# A nanobody against a Selenomonas methyltransferase

The target was methylated-DNA--protein-cysteine methyltransferase from Selenomonas.

Target sequence: MIAYAFYESPFGLLKIGVANGKVILIGMVPKADTVSQPTPLSAEVYRQLQEYFAGQRTVFTIPYAFQGTSFQQAVWAQIAKIPYGRTVTYKDIAQAIGKPRAFQATGRAVGANPLTILIPCHRVVGSNGEMTGYAYGLEMKKTLLDLESTSSITCHNTLSHR

Starting nanobody, numbered sequentially rather than by an antibody scheme: QVQLVESGGGLVQAGGSLRLSCAASGFIDSIIIMAWFRRAPGKEREFVAAIFTRTGVTFYTDSVKGRFTISRDHAKNTVSLQMNSLRPEDTAVYYCATRQGGGGYDYWGQGTRVTVSA

The predicted pose of the binder on its target:
């Protein structure tokens, strides 16, 4: 049984899905599409997101589970490793999962991220720092990157890249 | 450096309105976020509202949503906080703050006092 809860955010309405004590969905929706059933976990996700939006949280401590293909889960696991305030390229992700030529498939998997912000796909950018895509629009991506950045939206390598 | 000067505080009855203003001067082109914080007597300073200067996106703490509106006047380099339906628990010193980087707010105003009487 999935319990869904809806919360207001700076970018519109958040939908949070919880199953078996784990978060399985965080996304933006135009309106509530089912009855809201808040749980202690969905409320905690929202509380941590509020701290994040206020610039007061850089790390989440939320149990989650991926629901997707093995390829998607590999991509999302690499995205999960990108530190706050850092960016990587789509090429970096494709290389990290051992499929360096799979750019289009990697981009689609990045865009299919089921756990917005918690799995920080906004930190994945084009090769020269270009903001080429984001599931919820480039305004949100730019705002999240600005929130995490000190002075610019420049591409920074991850801990595994120098 | 950035200098921030707040104005607009005062005494108001519950249910009333006030408009706070914060004028930014100095090295303002690097400001990424302009925000309002408040400190109630005997409490820690808390976040109230923010506006992202490049995108115009706004964010509010839950207790002020629907009552407070943050806005930015680009031409005058000011940020305002329109406070409607004020409550006694809104009584605080209100601080303007800016973030240019470093994982926190870099510059702060001296604060303007808001007192909401029952």
């Amino acid at each position: 049984m999935i319990a869904y809860a809806f919360y207001e955010s700076p970018f519109g309405l958040l939908k949070i899905g919880v199953a078996n004590g784990k978060v399985i969905l965080i996304g933006m929706v135009p309106k509530a599409d089912t009855v809201s059933q808040p749980t202690p976990l969905s409320a905690e996700v929202y509380r941590q997101l509020q701290e994040y939006f206020a610039g007061q949280r850089t790390v989440f401590t939320i149990p989650y589970a991926f629901q997707g293909t093995s390829f998607q889960q590999a991509v999302w696991a690499q995205i999960a490793k990108i530190p706050y305030g850092r960016t990587v390229t789509y090429k970096d992700i494709a290389q990290a999962i051992g499929k360096p030529r799979a750019f289009q498939a990697t981009g689609r998997a990045v865009g299919a991220n089921p756990l917005t912000i918690l799995i920080p796909c906004h930190r994945v950018v084009g090769s020269n720092g270009e903001m080429t895509g984001y599931a919820y629009g480039l305004e949100m991506k730019k705002t999240l990157l600005d929130l995490e950045s000190t002075s610019s939206i420049t591409c920074h390598n991850t801990l595994s890249h120098r | 450096q950035v200098q921030l000067v707040e104005s607009g505080g005062g005494l108001v009855q519950a249910g009333g309105s006030l408009r706070l203003s914060c004028a930014a001067s100095g090295f303002i082109d690097s400001i990424i976020i302009m925000a309002w914080f408040r400190r109630a007597p005997g409490k820690e300073r808390e976040f109230v509202a923010a506006i992202f200067t490049r995108t115009g996106v706004t964010f509010y703490t839950d207790s002020v949503k629907g009552r407070f509106t943050i806005s930015r006047d680009h031409a005058k380099n000011t940020v305002s906080l329109q406070m409607n339906s004020l409550r006694p628990e809104d009584t605080a010193v209100y601080y303007c703050a800016t973030r240019q980087g470093g994982g926190g707010y870099d510059y702060w105003g001296q604060g303007t006092r808001v007192t909401v009487s029952a």

All structures and changes in binding described here were computed predictions, not laboratory measurements.

## The CDR1 and CDR3 loops

The first variant changed Ile32 to Val in the binder's CDR1, and it came out ahead in the prediction. Isoleucine had rested against target Asp146, whereas valine, one carbon smaller, only grazed Asp146 and Ser149. Binder Gly102 also gained a main-chain hydrogen bond with target Ser149, so the smaller side chain may have let CDR3 settle against the target. This variant became the parent sequence.

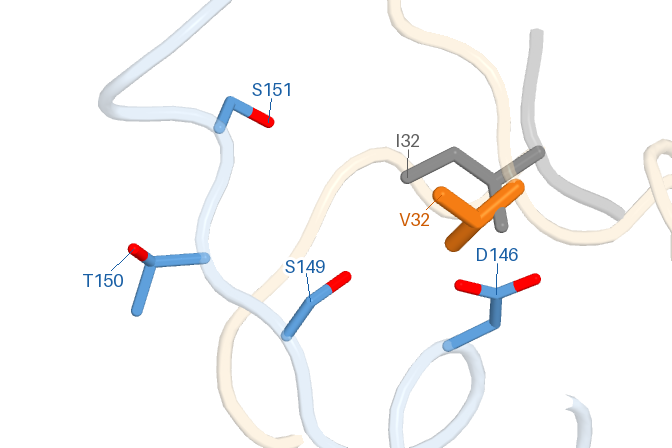
Ile32 to Val, with the old side chain in gray, the new one in orange and target Asp146, Ser149, Thr150 and Ser151 in blue. Only one of the repeated predictions is pictured each time, with dashes for its possible hydrogen bonds; only those that persist from model to model count as bonds in the text.

Mutating Gly101 to Ala in CDR3 was predicted to be deleterious. Glycine had brushed target Ser149, Thr150 and Ser151, but alanine found no stable contact. The binder shifted, and its Arg99 lost hydrogen bonds to target Tyr84 and the Gly55 backbone. The loop may have needed the flexibility or compactness of glycine, which was retained.

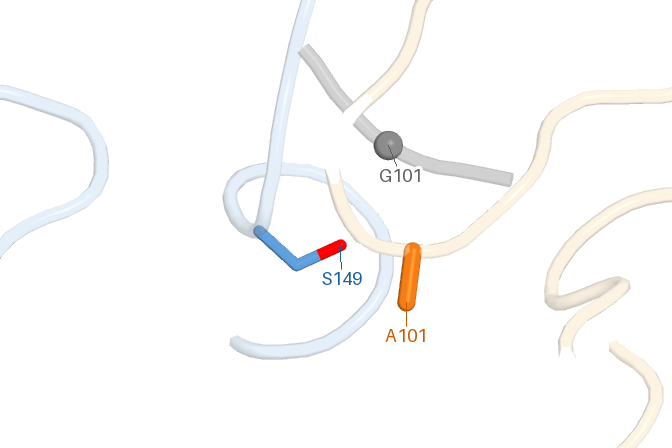
Gly101 to Ala near target Ser149, with the old binder superimposed on the new pose.

When Tyr105 was changed to His, also in CDR3, predicted affinity fell. Tyrosine had lain against target Ala54 and hydrogen-bonded to its backbone, while histidine, perhaps too short to reach, made no lasting contact. The binder moved, gaining contacts around target Gln50 and Ala54 as its Ile33 and Phe52 left target Leu147. The mutation was discarded.

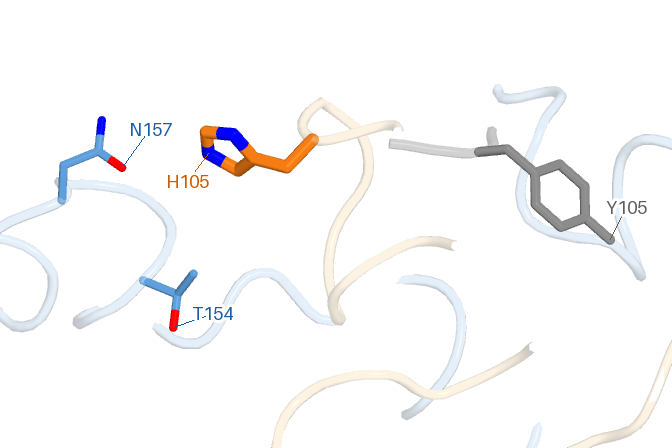
Tyr105 to His with target Thr154 and Asn157, the old binder overlaid on the new pose.

The calculation favored the next CDR3 mutation, Arg99 to Lys. Arginine had leaned on target Leu147 and donated hydrogen bonds to Tyr84 and the backbones of Gly55 and Leu147. Lysine preserved the positive charge but kept only the bond to the Leu147 backbone, so the contacts did not explain the gain. Lys99 joined Val32 in the parent sequence.

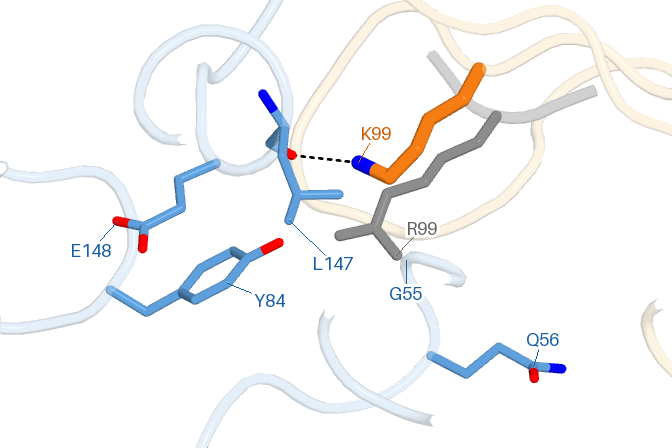
Arg99 to Lys among target Gly55, Gln56, Tyr84, Leu147 and Glu148.

## CDR2 and the target helix around Thr143

One variant combined Arg54 to His, Thr55 to Tyr and Phe59 to Thr in CDR2 with Lys99 to Trp in CDR3. It came out far behind in the prediction and could not be placed reliably on the target. In the parent sequence, Arg54 had formed a salt bridge with target Asp146, Thr55 had hydrogen-bonded to target Thr143, and Phe59 had covered target Pro10, Gln50, Phe53 and Ala54. Charge, hydrogen bonding and aromatic packing were all put at risk together, so no single mutation could be blamed. None was kept.

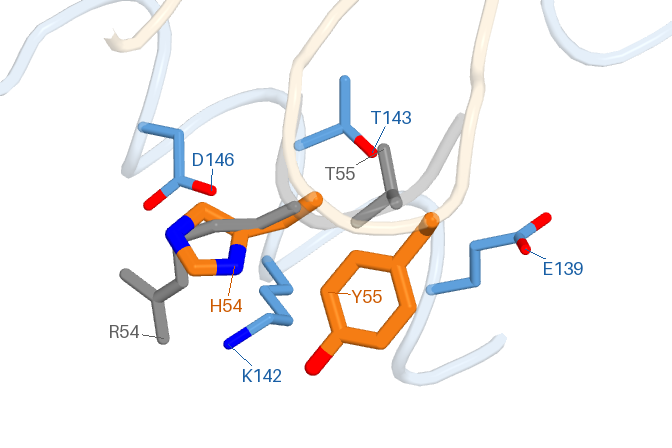
Thr55 to Tyr and Arg54 to His, laid onto the parent's pose beside target Glu139, Lys142, Thr143 and Asp146.

Changing only Thr55 to Arg made predicted affinity fall sharply. Threonine had nestled against target Glu139, Lys142 and Thr143. Arginine formed salt bridges with target Glu139 and Asp146 but gave up the hydrogen bond to Thr143. Binder Arg54 also lost its packing against Asp146, as did binder Val57 against Glu139. In this sequence background the new charge pairs apparently did not repay those losses, and the parent sequence stood.

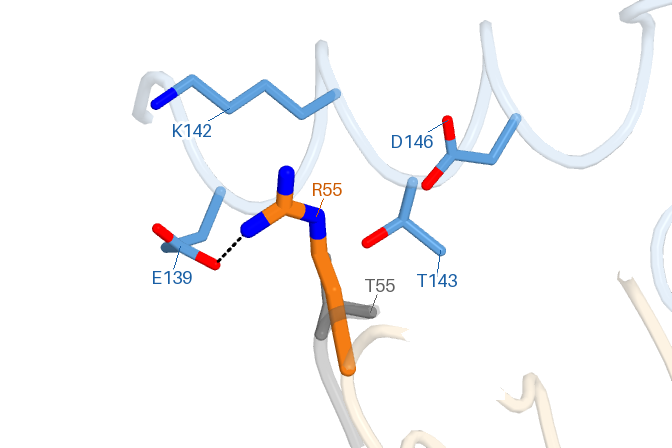
Thr55 to Arg beside target Glu139, Lys142, Thr143 and Asp146.

Further along CDR2, Val57 to Tyr was strongly disfavored by the calculation. Valine had fitted against target Phe11, Glu139 and Thr143, where a loop meets the helix. With tyrosine no dependable binding mode emerged, suggesting that the large ring did not suit this junction. Valine stayed.

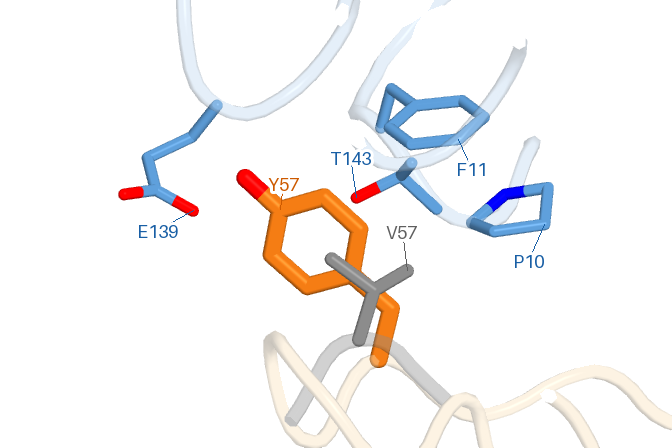
Val57 to Tyr with target Pro10, Phe11, Glu139 and Thr143.

Phe52 to Glu and Thr58 to Gly in CDR2, together with Lys99 to Gln and Gly104 to Ser in CDR3, were predicted to be highly deleterious. The binder's placement became uncertain, and the set was dropped. Phe52 had rested on target Thr143 and Leu147 and Lys99 had bonded to the Leu147 backbone, whereas Thr58 and Gly104 had only skimmed the target. A carboxylate facing leucine was a plausible cost, because burying a charge strips away its water, but the variant did not isolate it.

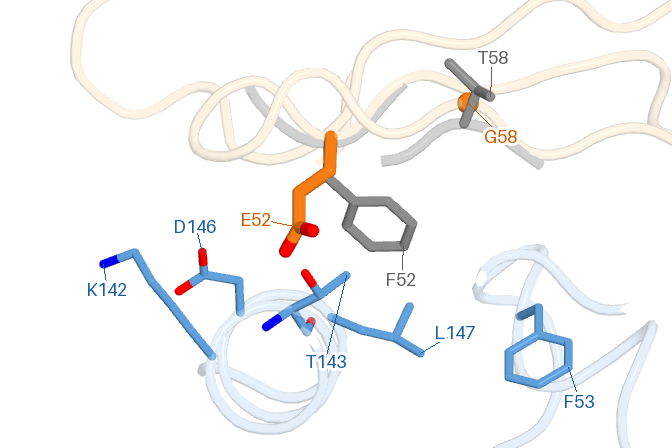
Phe52 to Glu and Thr58 to Gly, overlaid on the parent's pose with target Phe53, Lys142, Thr143, Asp146 and Leu147.

## The rim of the interface and the helix contacts

Asp29 to Glu in CDR1 was predicted to be neutral. Neither residue made a persistent contact with the target, so lengthening the side chain while preserving its charge probably changed little. The parent sequence kept Asp29.

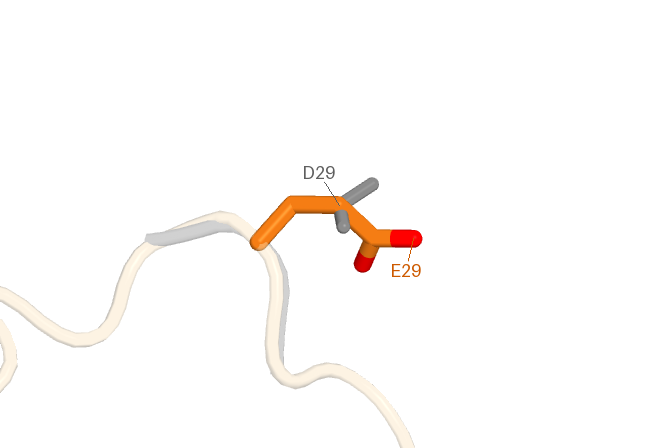
Asp29 to Glu, with the old binder superimposed on the new pose and no target residue near enough to draw.

Mutating Gln100 to Asp in CDR3 left predicted affinity about where it was. Glutamine had had no regular partner on the target. Aspartate lightly touched target Ser149, Thr150 and Ser151, while binder Arg54 lost its packing against target Asp146. These differences seemed either minor or offsetting, and the mutation was not adopted.

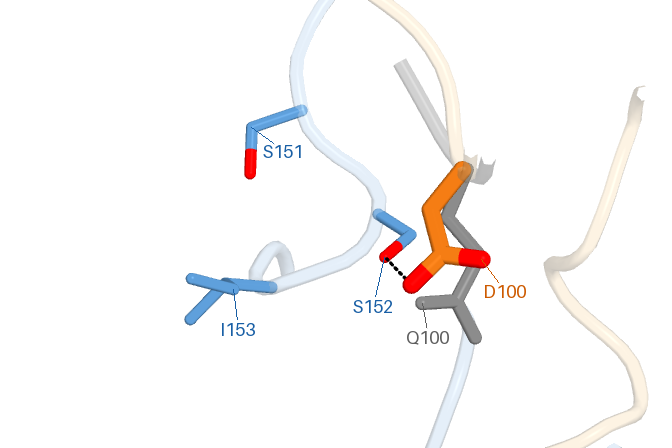
Gln100 to Asp near target Ser151, Ser152 and Ile153.

The next variant joined Thr55 to Met in CDR2 with Lys99 to Gln, Gln100 to Phe and Gly102 to Tyr in CDR3. Predicted affinity fell steeply, and no well-defined complex was obtained. Methionine lacked the hydroxyl with which Thr55 could bond to target Thr143. The new aromatic rings might also have distorted the loop where Gly102 had paired with the backbone of target Ser149. These possibilities could not be separated, and the variant was set aside.

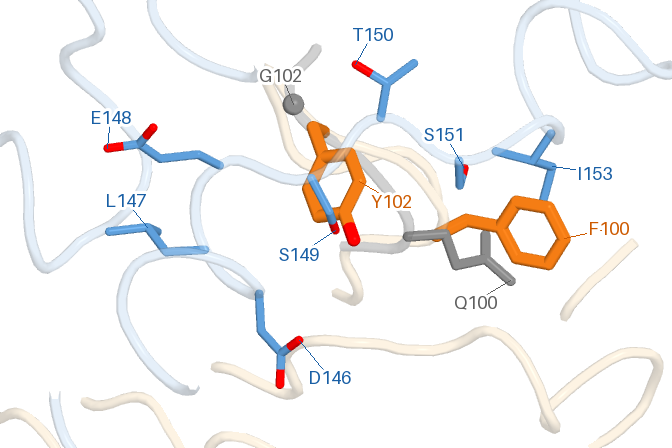
Gly102 to Tyr and Gln100 to Phe, laid onto the parent's pose beside target Asp146 through Ser151 and Ile153.

Val57 to Lys in CDR2 came out far behind in the prediction. Lysine made only glancing contact with target Pro10, Phe11 and Glu139. Nearby, binder Thr55 lost its hydrogen bond to target Thr143 and its packing against Lys142 and Thr143. Together with the tyrosine result, this suggested that position 57 suited a compact, nonpolar side chain, and valine again remained.

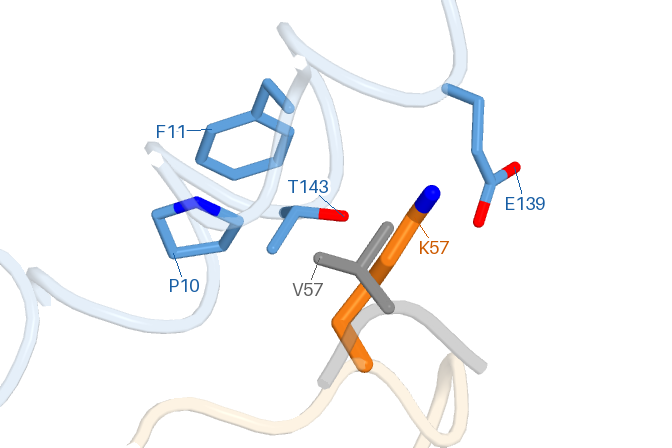
Val57 to Lys with target Pro10, Phe11, Glu139 and Thr143.

## The surface around target Phe53 and Leu147

A variant spanning all three loops carried Ile33 to Leu, Thr58 to Val, Phe59 to Leu and Tyr105 to Gly. The calculation disfavored it heavily and gave no trustworthy placement. Ile33 had contacted target Leu147, Phe59 had covered the patch around target Phe53, and Tyr105 had bonded to the backbone of target Ala54. Removing the aromatic rings was a reasonable explanation, consistent with the earlier histidine result at position 105, although no mutation was isolated here. The parent sequence was unchanged.

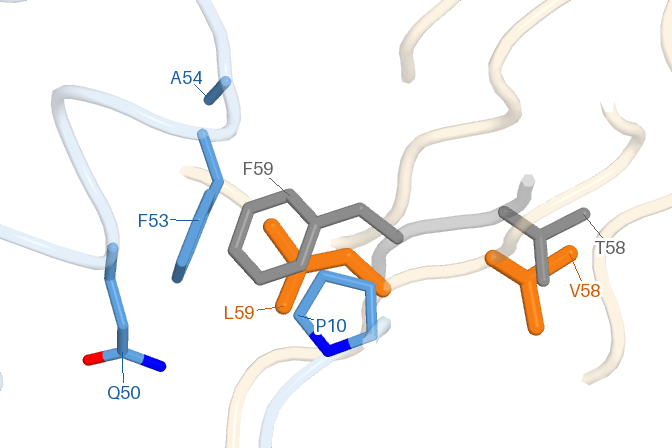
Phe59 to Leu and Thr58 to Val with target Pro10, Gln50, Phe53 and Ala54.

Another variant spanning all three loops carried Ile33 to Leu, Phe52 to Tyr, Thr55 to Arg and Gly102 to Pro. It was predicted to be beneficial and became the parent sequence. Tyr52 kept the ring's contacts with target Thr143 and Leu147 and added a hydrogen bond to the backbone of target Phe53. Pro102 lay against target Tyr84, replacing glycine's main-chain bond to Ser149, while Leu33 touched the target only lightly. Binder Val57 exchanged its contacts with target Glu139 and Thr143 for packing against Pro10.

Arg55 again formed salt bridges with target Glu139 and Asp146, despite lying close to the positive charge of Lys142. Because the same mutation had been strongly disfavored alone, its effect probably depended on its companions, or else their gains outweighed its cost. No individual mutation could be credited.

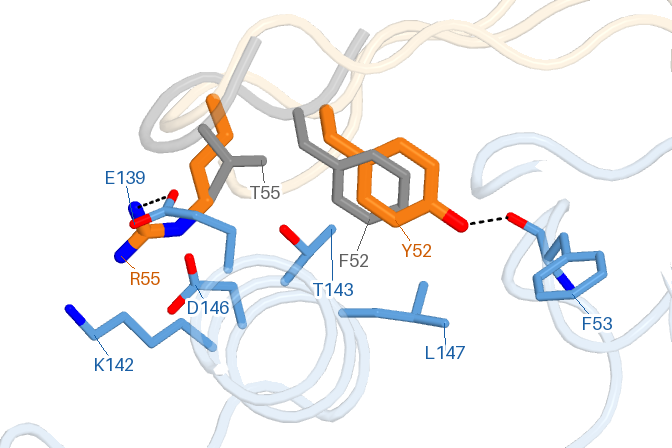
Thr55 to Arg and Phe52 to Tyr with target Phe53, Glu139, Lys142, Thr143, Asp146 and Leu147.

With Val32 changed to Trp in CDR1, predicted affinity fell by a wide margin. Valine had just reached target Asp146, Leu147 and Ser149, and the tryptophan variant had no reliable position on the target. Since valine had also been favored over isoleucine, space here was probably limited despite the light contact. Val32 was retained.

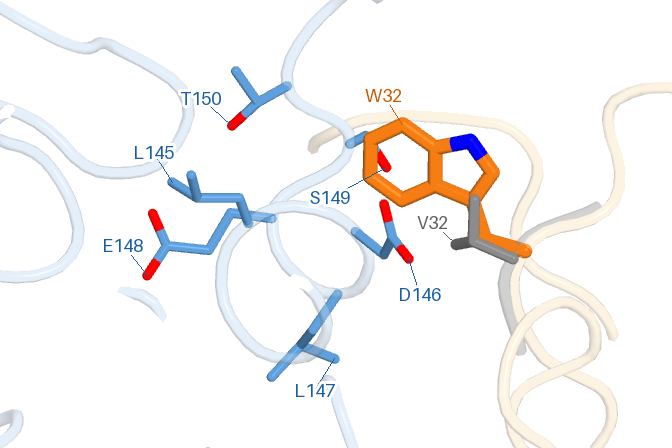
Val32 to Trp, overlaid on the parent's pose beside target Leu145 through Thr150.

Tyr52 to Leu in CDR2 came out roughly level in the prediction. Leucine kept the contact with target Leu147 but lost Thr143 and the hydrogen bond to Phe53. Elsewhere, binder Leu33 closed onto target Leu147, binder Val57 moved from target Pro10 to Thr143, and binder Phe59 lost target Gln50 and Ala54. The new packing may have balanced the losses, implying that neither the ring nor the hydroxyl was essential. The parent sequence kept Tyr52.

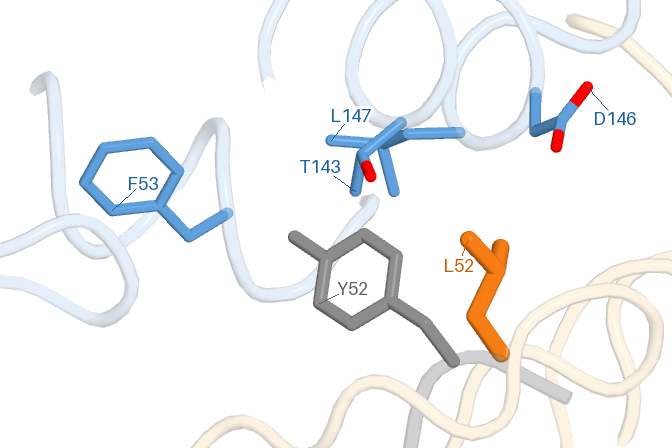
Tyr52 to Leu with target Phe53, Thr143, Asp146 and Leu147.

## The whole interface

The best design carried Ile32 to Val, Ile33 to Leu, Phe52 to Tyr, Thr55 to Arg, Arg99 to Lys and Gly102 to Pro. It came out far ahead of the starting nanobody in the prediction, and its interface was modelled with confidence.

Final sequence: QVQLVESGGGLVQAGGSLRLSCAASGFIDSIVLMAWFRRAPGKEREFVAAIYTRRGVTFYTDSVKGRFTISRDHAKNTVSLQMNSLRPEDTAVYYCATKQGPGGYDYWGQGTRVTVSA

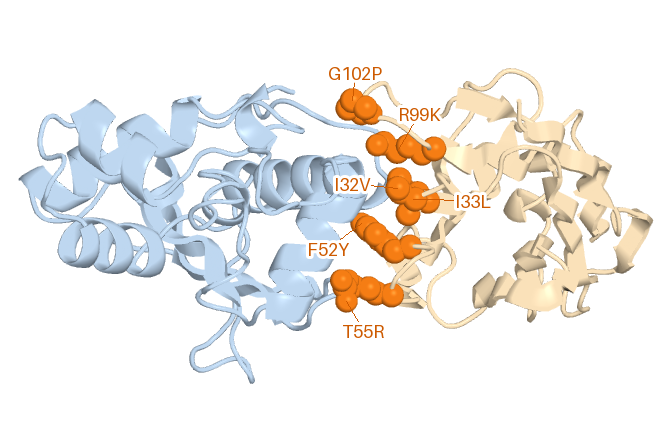
The final complex, with the target in pale blue, the binder in pale orange and side chains that differ from the start as orange spheres.

Along the target helix, the predictions favored a binder with a hydrophobic side chain at position 52, against target Leu147, where tyrosine and leucine served about equally. Binder Arg54 paired with target Asp146, and compact Val57 was preferred to tyrosine or lysine. Position 55 could hold a threonine bonded to target Thr143 or an arginine reaching target Glu139 and Asp146, but arginine was favored only in the company of Leu33, Tyr52 and Pro102.

On the adjoining surface, the favored designs kept aromatic residues, with Phe59 over target Pro10, Gln50, Phe53 and Ala54 and with Tyr105 bonded to the Ala54 backbone. Lysine was preferred to arginine at position 99, where it bonded to the backbone of target Leu147. The framework supplied further contacts that no mutation tested: Phe37 and Phe47 met target Gln56 and Ala54, respectively, and Asp62 and Lys65 hydrogen-bonded to target Tyr46.

The predictions also favored keeping Val32 and Gly101 small. They argued against added bulk at those positions or at 57, against histidine at 105, and against combinations that replaced Phe59 or put a negative charge at position 52.